# Designing a nanobody against an archaeal thioredoxin-like fold domain-containing protein

The target sequence: MVLKSDRLFNSCKSMECRQKSRNERQAEVRIMTKKNANNNVLTVFTMPNCPNCPKVKEKCEEISKELGLEFKIVNIKEDPLEGLMYQVMETPSIALNDETLFFAENPSRAEIKKAIKMNLK

The starting nanobody, numbered sequentially along its chain: QVQLVESGGGLVQPRGSLRLSCAASGFPVSSRLMSWYRQAPGKEREMVSTILRRSGSTNYSDSVKGRFTISRDNAKNTVYLHMNSLKPEDTAVYYCNAGAGSSGPWGQGTQVTVSS

Computed backbone of the complex, before any changes:
């Protein structure tokens, strides 16, 4: 079952729910929805035997939830054409939409968020 | 190997203008997101502008928006930063980069000094 949902709380699958007032939950949902109004997608490129890939995937998945972005992972050995389209030859690499932001890097969470926020469409 | 050489810095009076250049070799500037960073004394390096590879759309930090303009010339394989209405707080070493990465390698950059 495809589990993509803009709902993050209460009866939601995978919602990071907290016991909050109804107003606080509604405000958080509106903020996340507004931030991804243009359908931004965060992509992490991986391959087998990539020591830094697990950490970068974790950081980017957390950031995607925080910023309300669609999140996907591309294994460039399984999908080499996708890697070439993003000019990714080494991993981990991080892209926002069709633009690769970090080539073969393990940047800090702060660095990743700054690059994303500057380049949201 | 990717090489980026910044130039065009100098001493300028407040409210003055300056154009920085970033000559690239080893790749076409149109094939990657290109960016300008700056680092003032005692501060972390910060991204100030980007130009997207496909659309050519441009982005700016709040501190420079409306005053700086990034552009590129694919025939010269060069990226520019046109800086207007310069302020003393714009004093920094300016670097270009391919992508949004901050890990380098970083070259010498080009010094911009805005006098008081």
């Amino acid at each position: 079952m495809v589990l993509k949902s803009d709902r993050l709380f209460n009866s939601c699958k995978s919602m990071e729910c907290r016991q909050k007032s109804r107003n606080e939950r509604q405000a958080e949902v509106r903020i996340m929805t507004k931030k991804n109004a243009n359908n931004n997608v965060l992509t992490v490129f991986t391959m087998p035997n990539c020591p830094n890939c697990p950490k970068v995937k974790e950081k980017c998945e957390e950031i995607s939830k925080e910023l309300g972005l669609e999140f996907k992972i591309v294994n460039i050995k399984e999908d080499p054409l996708e890697g070439l389209m993003y000019q990714v030859m080494e991993t981990p690499s991080i892209a926002l939409n069709d633009e690769t932001l970090f080539f073969a890097e393990n940047p800090s969470r702060a660095e990743i968020k700054k690059a994303i926020k500057m380049n949201l469409k | 190997q990717v090489q980026l050489v910044e130039s065009g810095g100098g001493l300028v009076q407040p409210r003055g203008s300056l154009r920085l250049s970033c000559a690239a070799s080893g790749f076409p500037v149109s094939s990657r997101l290109m960016s300008w960073y700056r680092q003032a004394p005692g501060k972390e390096r910060e991204m100030v502008s980007t130009i997207l590879r496909r659309s050519g759309s441009t982005n700016y930090s709040d501190s420079v928006k409306g005053r700086f303009t990034i552009s590129r010339d694919n025939a010269k394989n060069t990226v520019y930063l046109h800086m207007n209405s310069l302020k003393p707080e714009d004093t920094a070493v300016y670097y270009c980069n391919a992508g949004a990465g901050s890990s380098g390698p970083w070259g010498q950059g080009t010094q911009v000094t805005v006098s008081s």

All structures and binding outcomes here are computed predictions, untested by experiment.

## 1. Leu52→Lys and Ala100→Met

Would I regret ordering a candidate with Leu52→Lys and Ala100→Met? No, predicted binding improves greatly.

In CDR2, Leu52 rests against the target's Glu99. Lysine keeps that contact and reaches target Asn119, hydrogen bonding to its backbone. In CDR3, Met100 retains alanine's backbone hydrogen bond with target Leu101 and extends onto Ala115 and Met118, a greasy helix surface suited to a flexible, nonpolar side chain.

Elsewhere, the binder's Ser31 and Arg32 gain contact with target Gln87, while its Thr50 loses Asn119. Either substitution could drive the gain, and both go into the template, the best design so far.

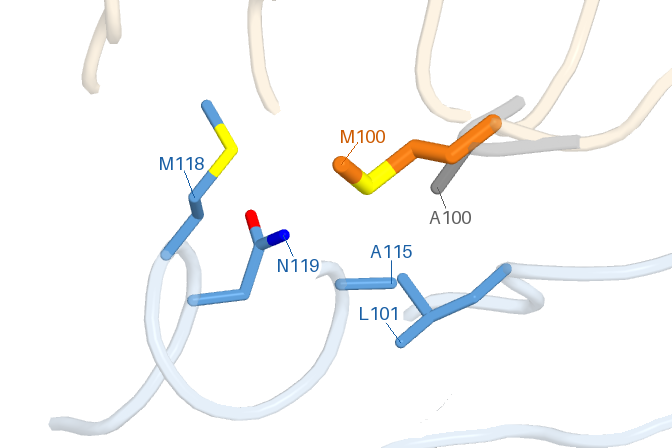
Ala100→Met beside target Leu101, Ala115, Met118 and Asn119, with the old side chain gray, the new one orange and target residues blue. Each close-up shows one of several predicted models, with close polar atoms joined by dashes; some don't hold up in repeat predictions, and the text doesn't count them.

## 2. Leu33→Gly and Gly99→Leu

How would Leu33→Gly with Gly99→Leu change the interaction? It is predicted to weaken it severely.

The template's Leu33, in CDR1, lies against target Glu99, while its Gly99, in CDR3, skims target Thr100, Leu101 and Phe103. The candidate cannot be placed reliably on the target. Removing one leucine may leave a hollow, and adding the other may crowd the target's strand.

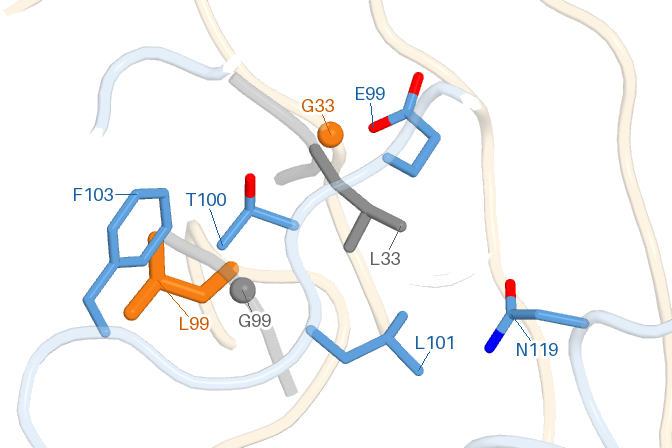
Leu33→Gly and Gly99→Leu, with target Glu99, Thr100, Leu101, Phe103 and Asn119.

## 3. Asn59→Glu and Ser103→Gly

How does a candidate with Asn59→Glu and Ser103→Gly fare against the template? It fares worse in the prediction.

Asn59, in CDR2, hydrogen bonds to the backbone of target Met118, which glutamate only grazes. Ser103, in CDR3, bonds to the target's Phe103 backbone and to Glu105; glycine keeps just its backbone bond to Glu105. Both substitutions remove side-chain hydrogen bond donors, so either could be responsible.

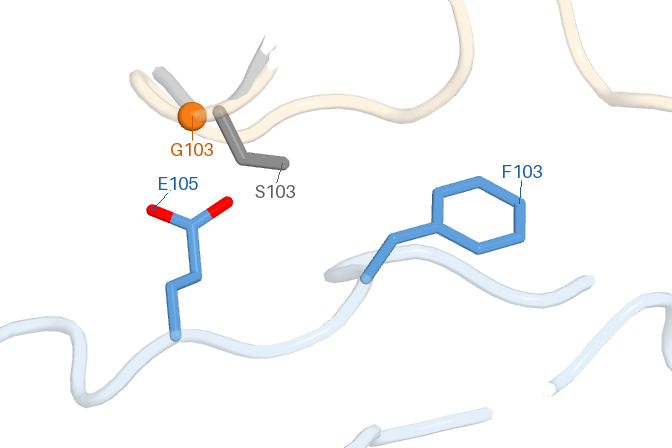
Ser103→Gly, with target Phe103 and Glu105.

## 4. Arg53→Lys

Imagine the template with only Arg53→Lys changed. How would its affinity compare? Its predicted affinity is lower.

Arg53, in CDR2, hydrogen bonds to the backbones of target Met85 and Asp98, and meets Glu99 through packing and its own backbone. Lysine keeps all this and adds contact with Asp98, so the contacts don't explain the loss. Perhaps arginine's broad guanidinium group bridges backbone carbonyls with better geometry.

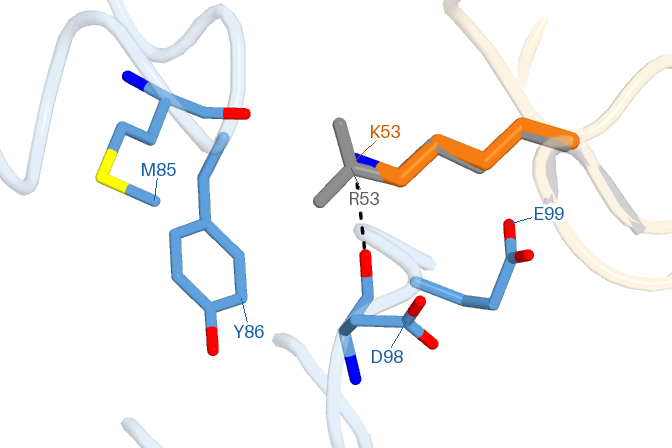
Arg53→Lys, with target Met85, Tyr86, Asp98 and Glu99.

## 5. Gly101→Leu and Ser102→Leu

Do Gly101→Leu and Ser102→Leu make a better binder than the template? No, a far worse one is predicted.

In CDR3, Gly101 brushes target Leu101, Phe102 and Glu105, and Ser102 hydrogen bonds to Glu105 through both backbone and side chain. With leucines here, no dependable binding arrangement emerges. Bulk in place of glycine may distort the loop, and leucine offers nothing polar to the nearby acid.

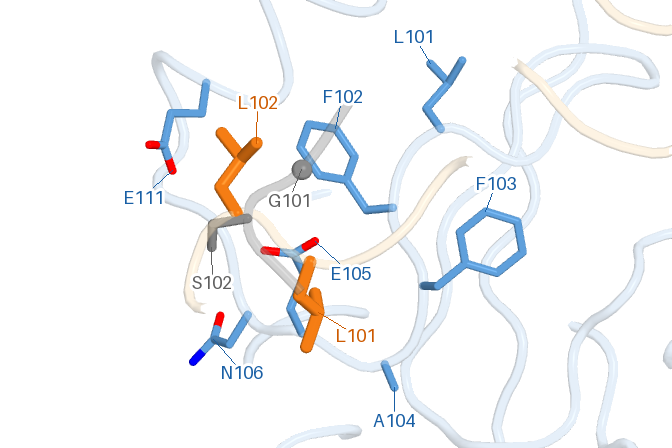
Gly101→Leu and Ser102→Leu overlaid on the template's pose, with target Leu101 through Asn106 and Glu111.

## 6. Arg32→Leu and Gly101→Val

Would ordering Arg32→Leu with Gly101→Val be cause for regret? Probably, as predicted binding gets much worse.

Arg32, in CDR1, hydrogen bonds to target Gln87 and leans on both it and Phe103. Leucine has neither that reach nor a polar tip, and valine restricts the backbone where the binder's Gly101 allows freedom. The candidate's position on the target is uncertain, and the two effects can't be separated.

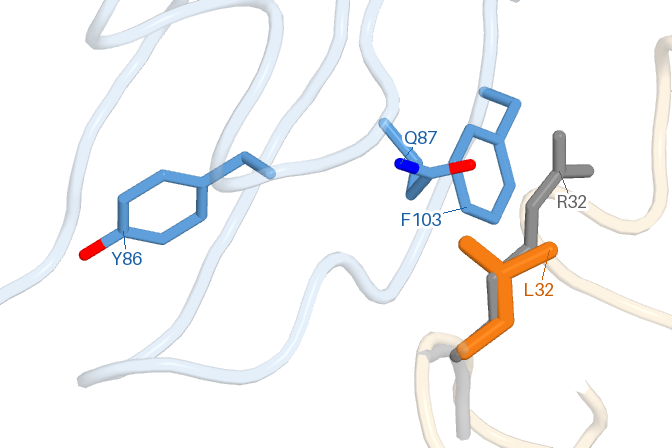
Arg32→Leu overlaid on the template's pose, with target Tyr86, Gln87 and Phe103.

## 7. Asn59→Tyr and Gly99→Ser

What would Asn59→Tyr and Gly99→Ser do to the interaction? They are expected to weaken it greatly.

Tyr59 still touches target Met118 but lacks asparagine's hydrogen bond to its backbone. Ser99 presses on target Phe103, which glycine only skims, and the binder's Ser103 loses its bond to that residue's backbone. Even a small side chain at binder position 99 may shift CDR3, though the tyrosine could matter as much.

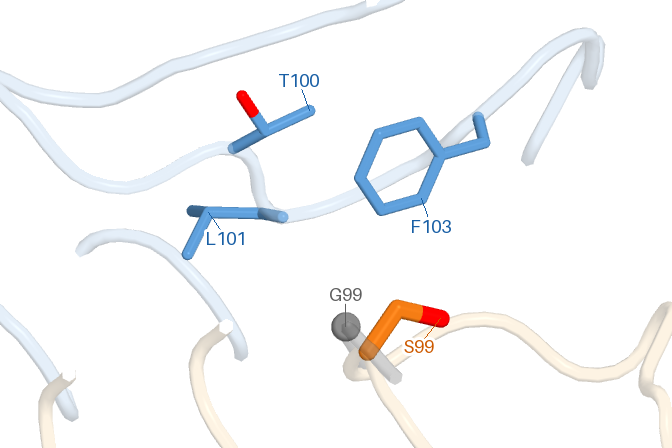
Gly99→Ser, with target Thr100, Leu101 and Phe103.

## 8. Arg53→Tyr and Ser103→Asn

How does the candidate carrying Arg53→Tyr and Ser103→Asn compare with the template? It fares far worse in the model.

Tyr53 trades arginine's bonds to the target's Met85 and Asp98 backbones for a bond to the Tyr86 backbone and contact with Gln87. The binder's Arg54 picks up Met85 and Glu99. In CDR3, Asn103 loses serine's hydrogen bonds, and Ser102 loses its side-chain bond to target Glu105. The rearranged CDR2 contacts apparently don't make up for what is lost.

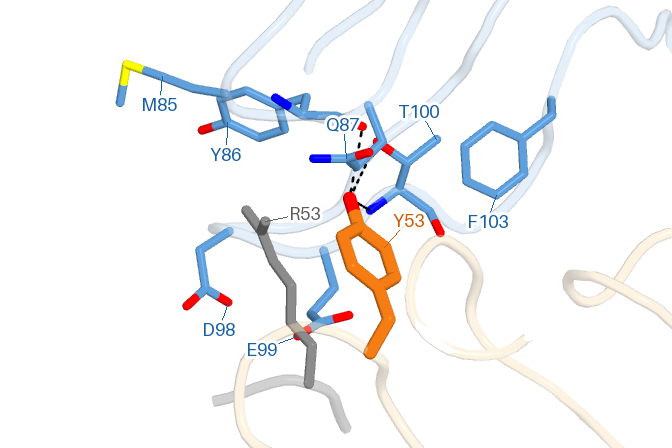
Arg53→Tyr, with target residues including Met85, Tyr86, Gln87, Asp98 and Glu99.

## 9. Leu33→His and Ser103→Val

Suppose Leu33→His and Ser103→Val are the only changes. Where would affinity land? The prediction puts it far below the template's.

No convincing complex emerges. Histidine puts a polar ring where leucine fits against target Glu99, and valine lacks the hydroxyl that serine offers the target's Phe103 backbone and Glu105. Either mismatch could account for the drop.

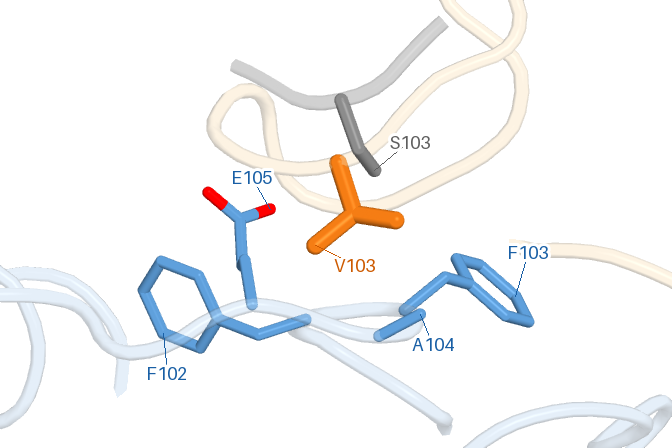
Ser103→Val overlaid on the template's pose, with target Phe102, Phe103, Ala104 and Glu105.

## 10. Phe27→Asn and Arg53→Lys

Is a candidate with Phe27→Asn and Arg53→Lys a better binder? No, it is predicted to bind worse.

In CDR1, Asn27 hydrogen bonds to target Gln87, which phenylalanine hardly reaches. Lys53 keeps the bond to the target's Asp98 backbone but misses Met85, and the binder's Ser102 and Ser103 also lose hydrogen bonds. Lysine is unfavorable on its own, and the new CDR1 bond does not appear to rescue it.

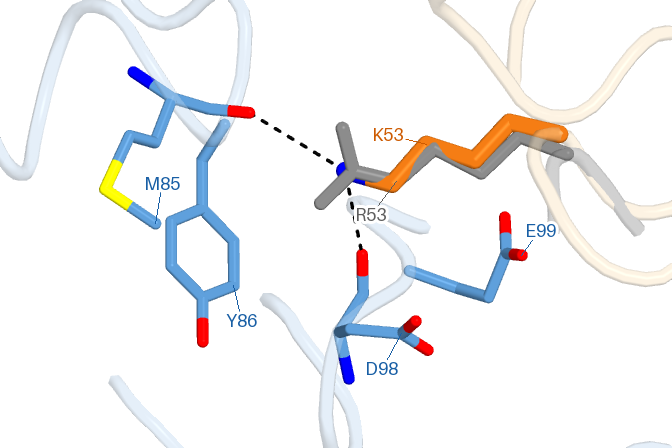
Arg53→Lys, with target Met85, Tyr86, Asp98 and Glu99.

## 11. Arg53→Tyr and Asn59→Leu

Would I be sorry to have ordered Arg53→Tyr with Asn59→Leu? Probably, since predicted binding falls sharply.

In the template, these CDR2 side chains hold the target's backbone, Arg53 at Met85 and Asp98, and Asn59 at Met118. Tyrosine has a very different shape from arginine, and leucine's side chain cannot hydrogen bond. Disturbing both anchors may be why the candidate has no well-defined placement.

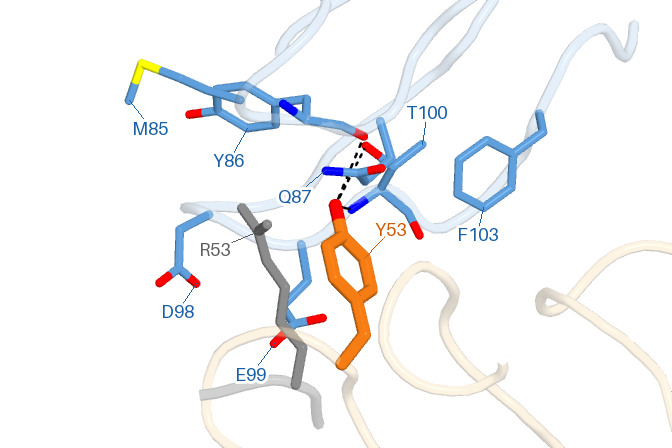
Arg53→Tyr, with target residues including Met85, Tyr86, Gln87, Asp98 and Glu99.

## 12. Asn59→Phe and Gly99→Ser

How would Asn59→Phe and Gly99→Ser alter the interaction? The model expects it to be much weaker.

Phenylalanine cannot reproduce asparagine's bond to the target's Met118 backbone, and serine adds bulk near target Thr100, Leu101 and Phe103. The resulting complex is too uncertain to interpret. The outcome echoes candidate 7, but neither separates the aromatic ring from the serine.

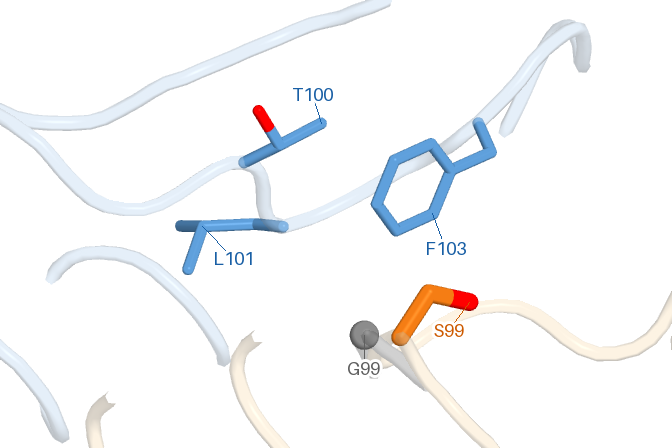
Gly99→Ser overlaid on the template's pose, with target Thr100, Leu101 and Phe103.

## 13. Ser102→Arg

How does Ser102→Arg fare against the template? It fares better in the prediction.

Arginine gives up serine's side-chain bond to target Glu105, keeps the backbone bond, and forms a salt bridge with Glu111 on the target's helix. Next door, the binder's Ser103 swaps its backbone bond to Glu105 for packing against it. A long, positive side chain suits this acidic patch, and the salt bridge probably explains the gain. Arg102 joins the template.

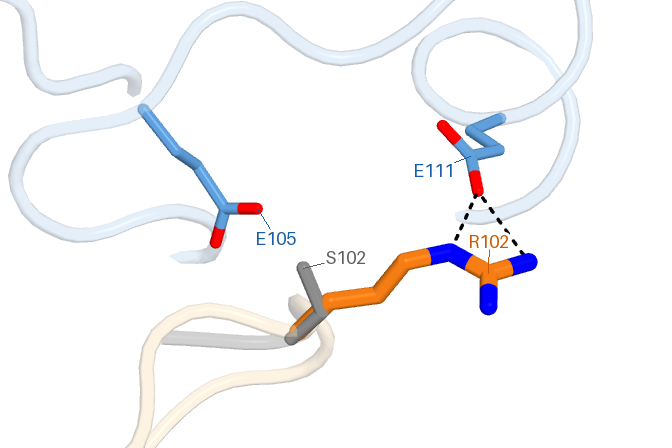
Ser102→Arg, with target Glu105 and Glu111.

## 14. Met100→Tyr and Ser103→Val

Picture the new template with Met100→Tyr and Ser103→Val. How would its affinity compare? Its predicted affinity is far lower.

Met100 lies along target Ala115 and Met118, where a rigid tyrosine ring may fit poorly. Valine again removes the hydroxyl serving the target's Phe103 backbone and Glu105. The model finds no trustworthy way to seat this candidate, and neither substitution can be singled out.

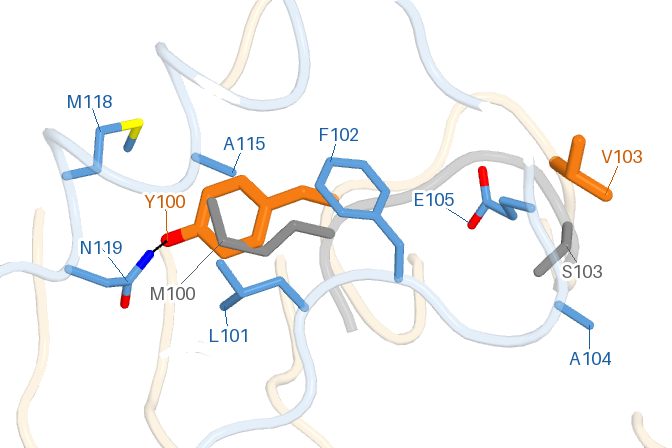
Met100→Tyr and Ser103→Val, with target residues including Leu101, Glu105, Ala115 and Met118.

## 15. Leu33→Ile

Does Leu33→Ile make a better binder than the template? No, it is predicted to bind far worse.

Leucine sits firmly against target Glu99, whereas isoleucine only grazes Glu99, Thr100, Leu101 and Asn119. The binder's Ser103 also loses its bond to the target's Phe103 backbone, although small gains appear elsewhere. Since these side chains are isomers, the likely issue is shape, which would also fit the results with glycine and histidine here.

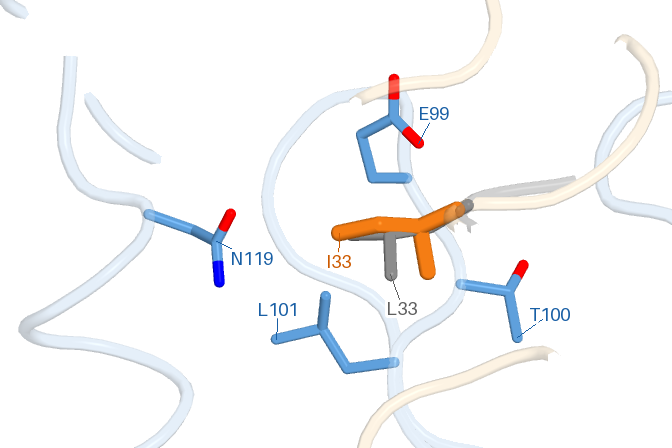
Leu33→Ile, with target Glu99, Thr100, Leu101 and Asn119.

## 16. Arg53→Met

Is Arg53→Met something I'd regret ordering? Probably, because predicted binding gets much worse.

Methionine is long and flexible but cannot donate arginine's hydrogen bonds to the target's Met85 and Asp98 backbones, and the candidate has no reliable bound position. Alongside lysine and tyrosine, this suggests the site favors the guanidinium group itself.

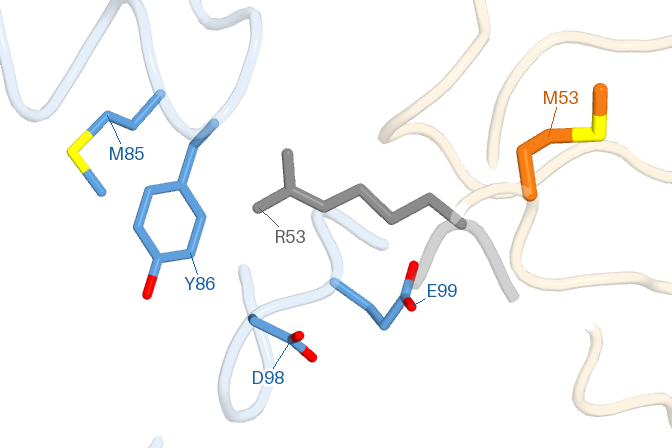
Arg53→Met overlaid on the template's pose, with target Met85, Tyr86, Asp98 and Glu99.

## What this target wants

The best design is candidate 13, carrying Leu52→Lys, Ala100→Met and Ser102→Arg. Its interface is confidently modelled, and its predicted binding is far better than the starting nanobody's.

Its sequence: QVQLVESGGGLVQPRGSLRLSCAASGFPVSSRLMSWYRQAPGKEREMVSTIKRRSGSTNYSDSVKGRFTISRDNAKNTVYLHMNSLKPEDTAVYYCNAGMGRSGPWGQGTQVTVSS

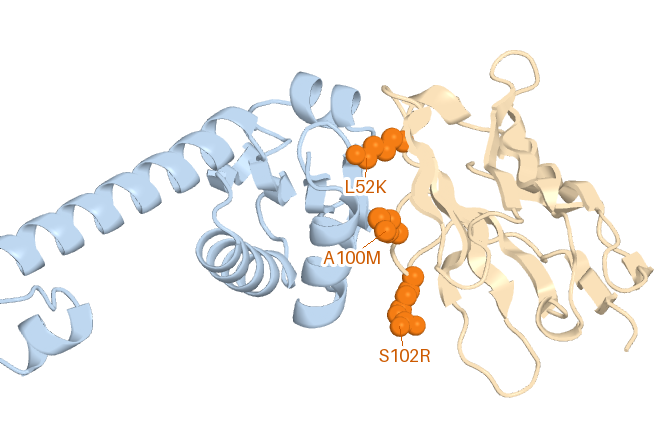
The final complex, with the target pale blue, the binder pale orange and side chains that differ from the start as orange spheres.

The predictions favor long, positive side chains around the target's acidic residues and exposed backbone. The binder's Arg53 holds the Met85 and Asp98 backbones, Arg54 pairs with Asp98, and Arg102 pairs with Glu111. Lys52 spans target Glu99 and Asn119, while Arg32 covers Gln87 and Phe103.

They also favor well-fitted nonpolar side chains, with the binder's Leu33 against target Glu99 and its Met100 on Ala115 and Met118, backed by a backbone bond to Leu101. Small hydrogen bond donors complete the interface: the binder's Asn59 at the target's Met118 backbone, and its Ser103 at Phe103 and Glu105.

The clearest things to avoid are replacing the binder's Arg53 or Leu33, where even conservative substitutions lower predicted binding. Changing its Asn59 or Ser103, or adding bulk at Gly99 or Gly101, also looks unfavorable, though that evidence comes only from paired substitutions.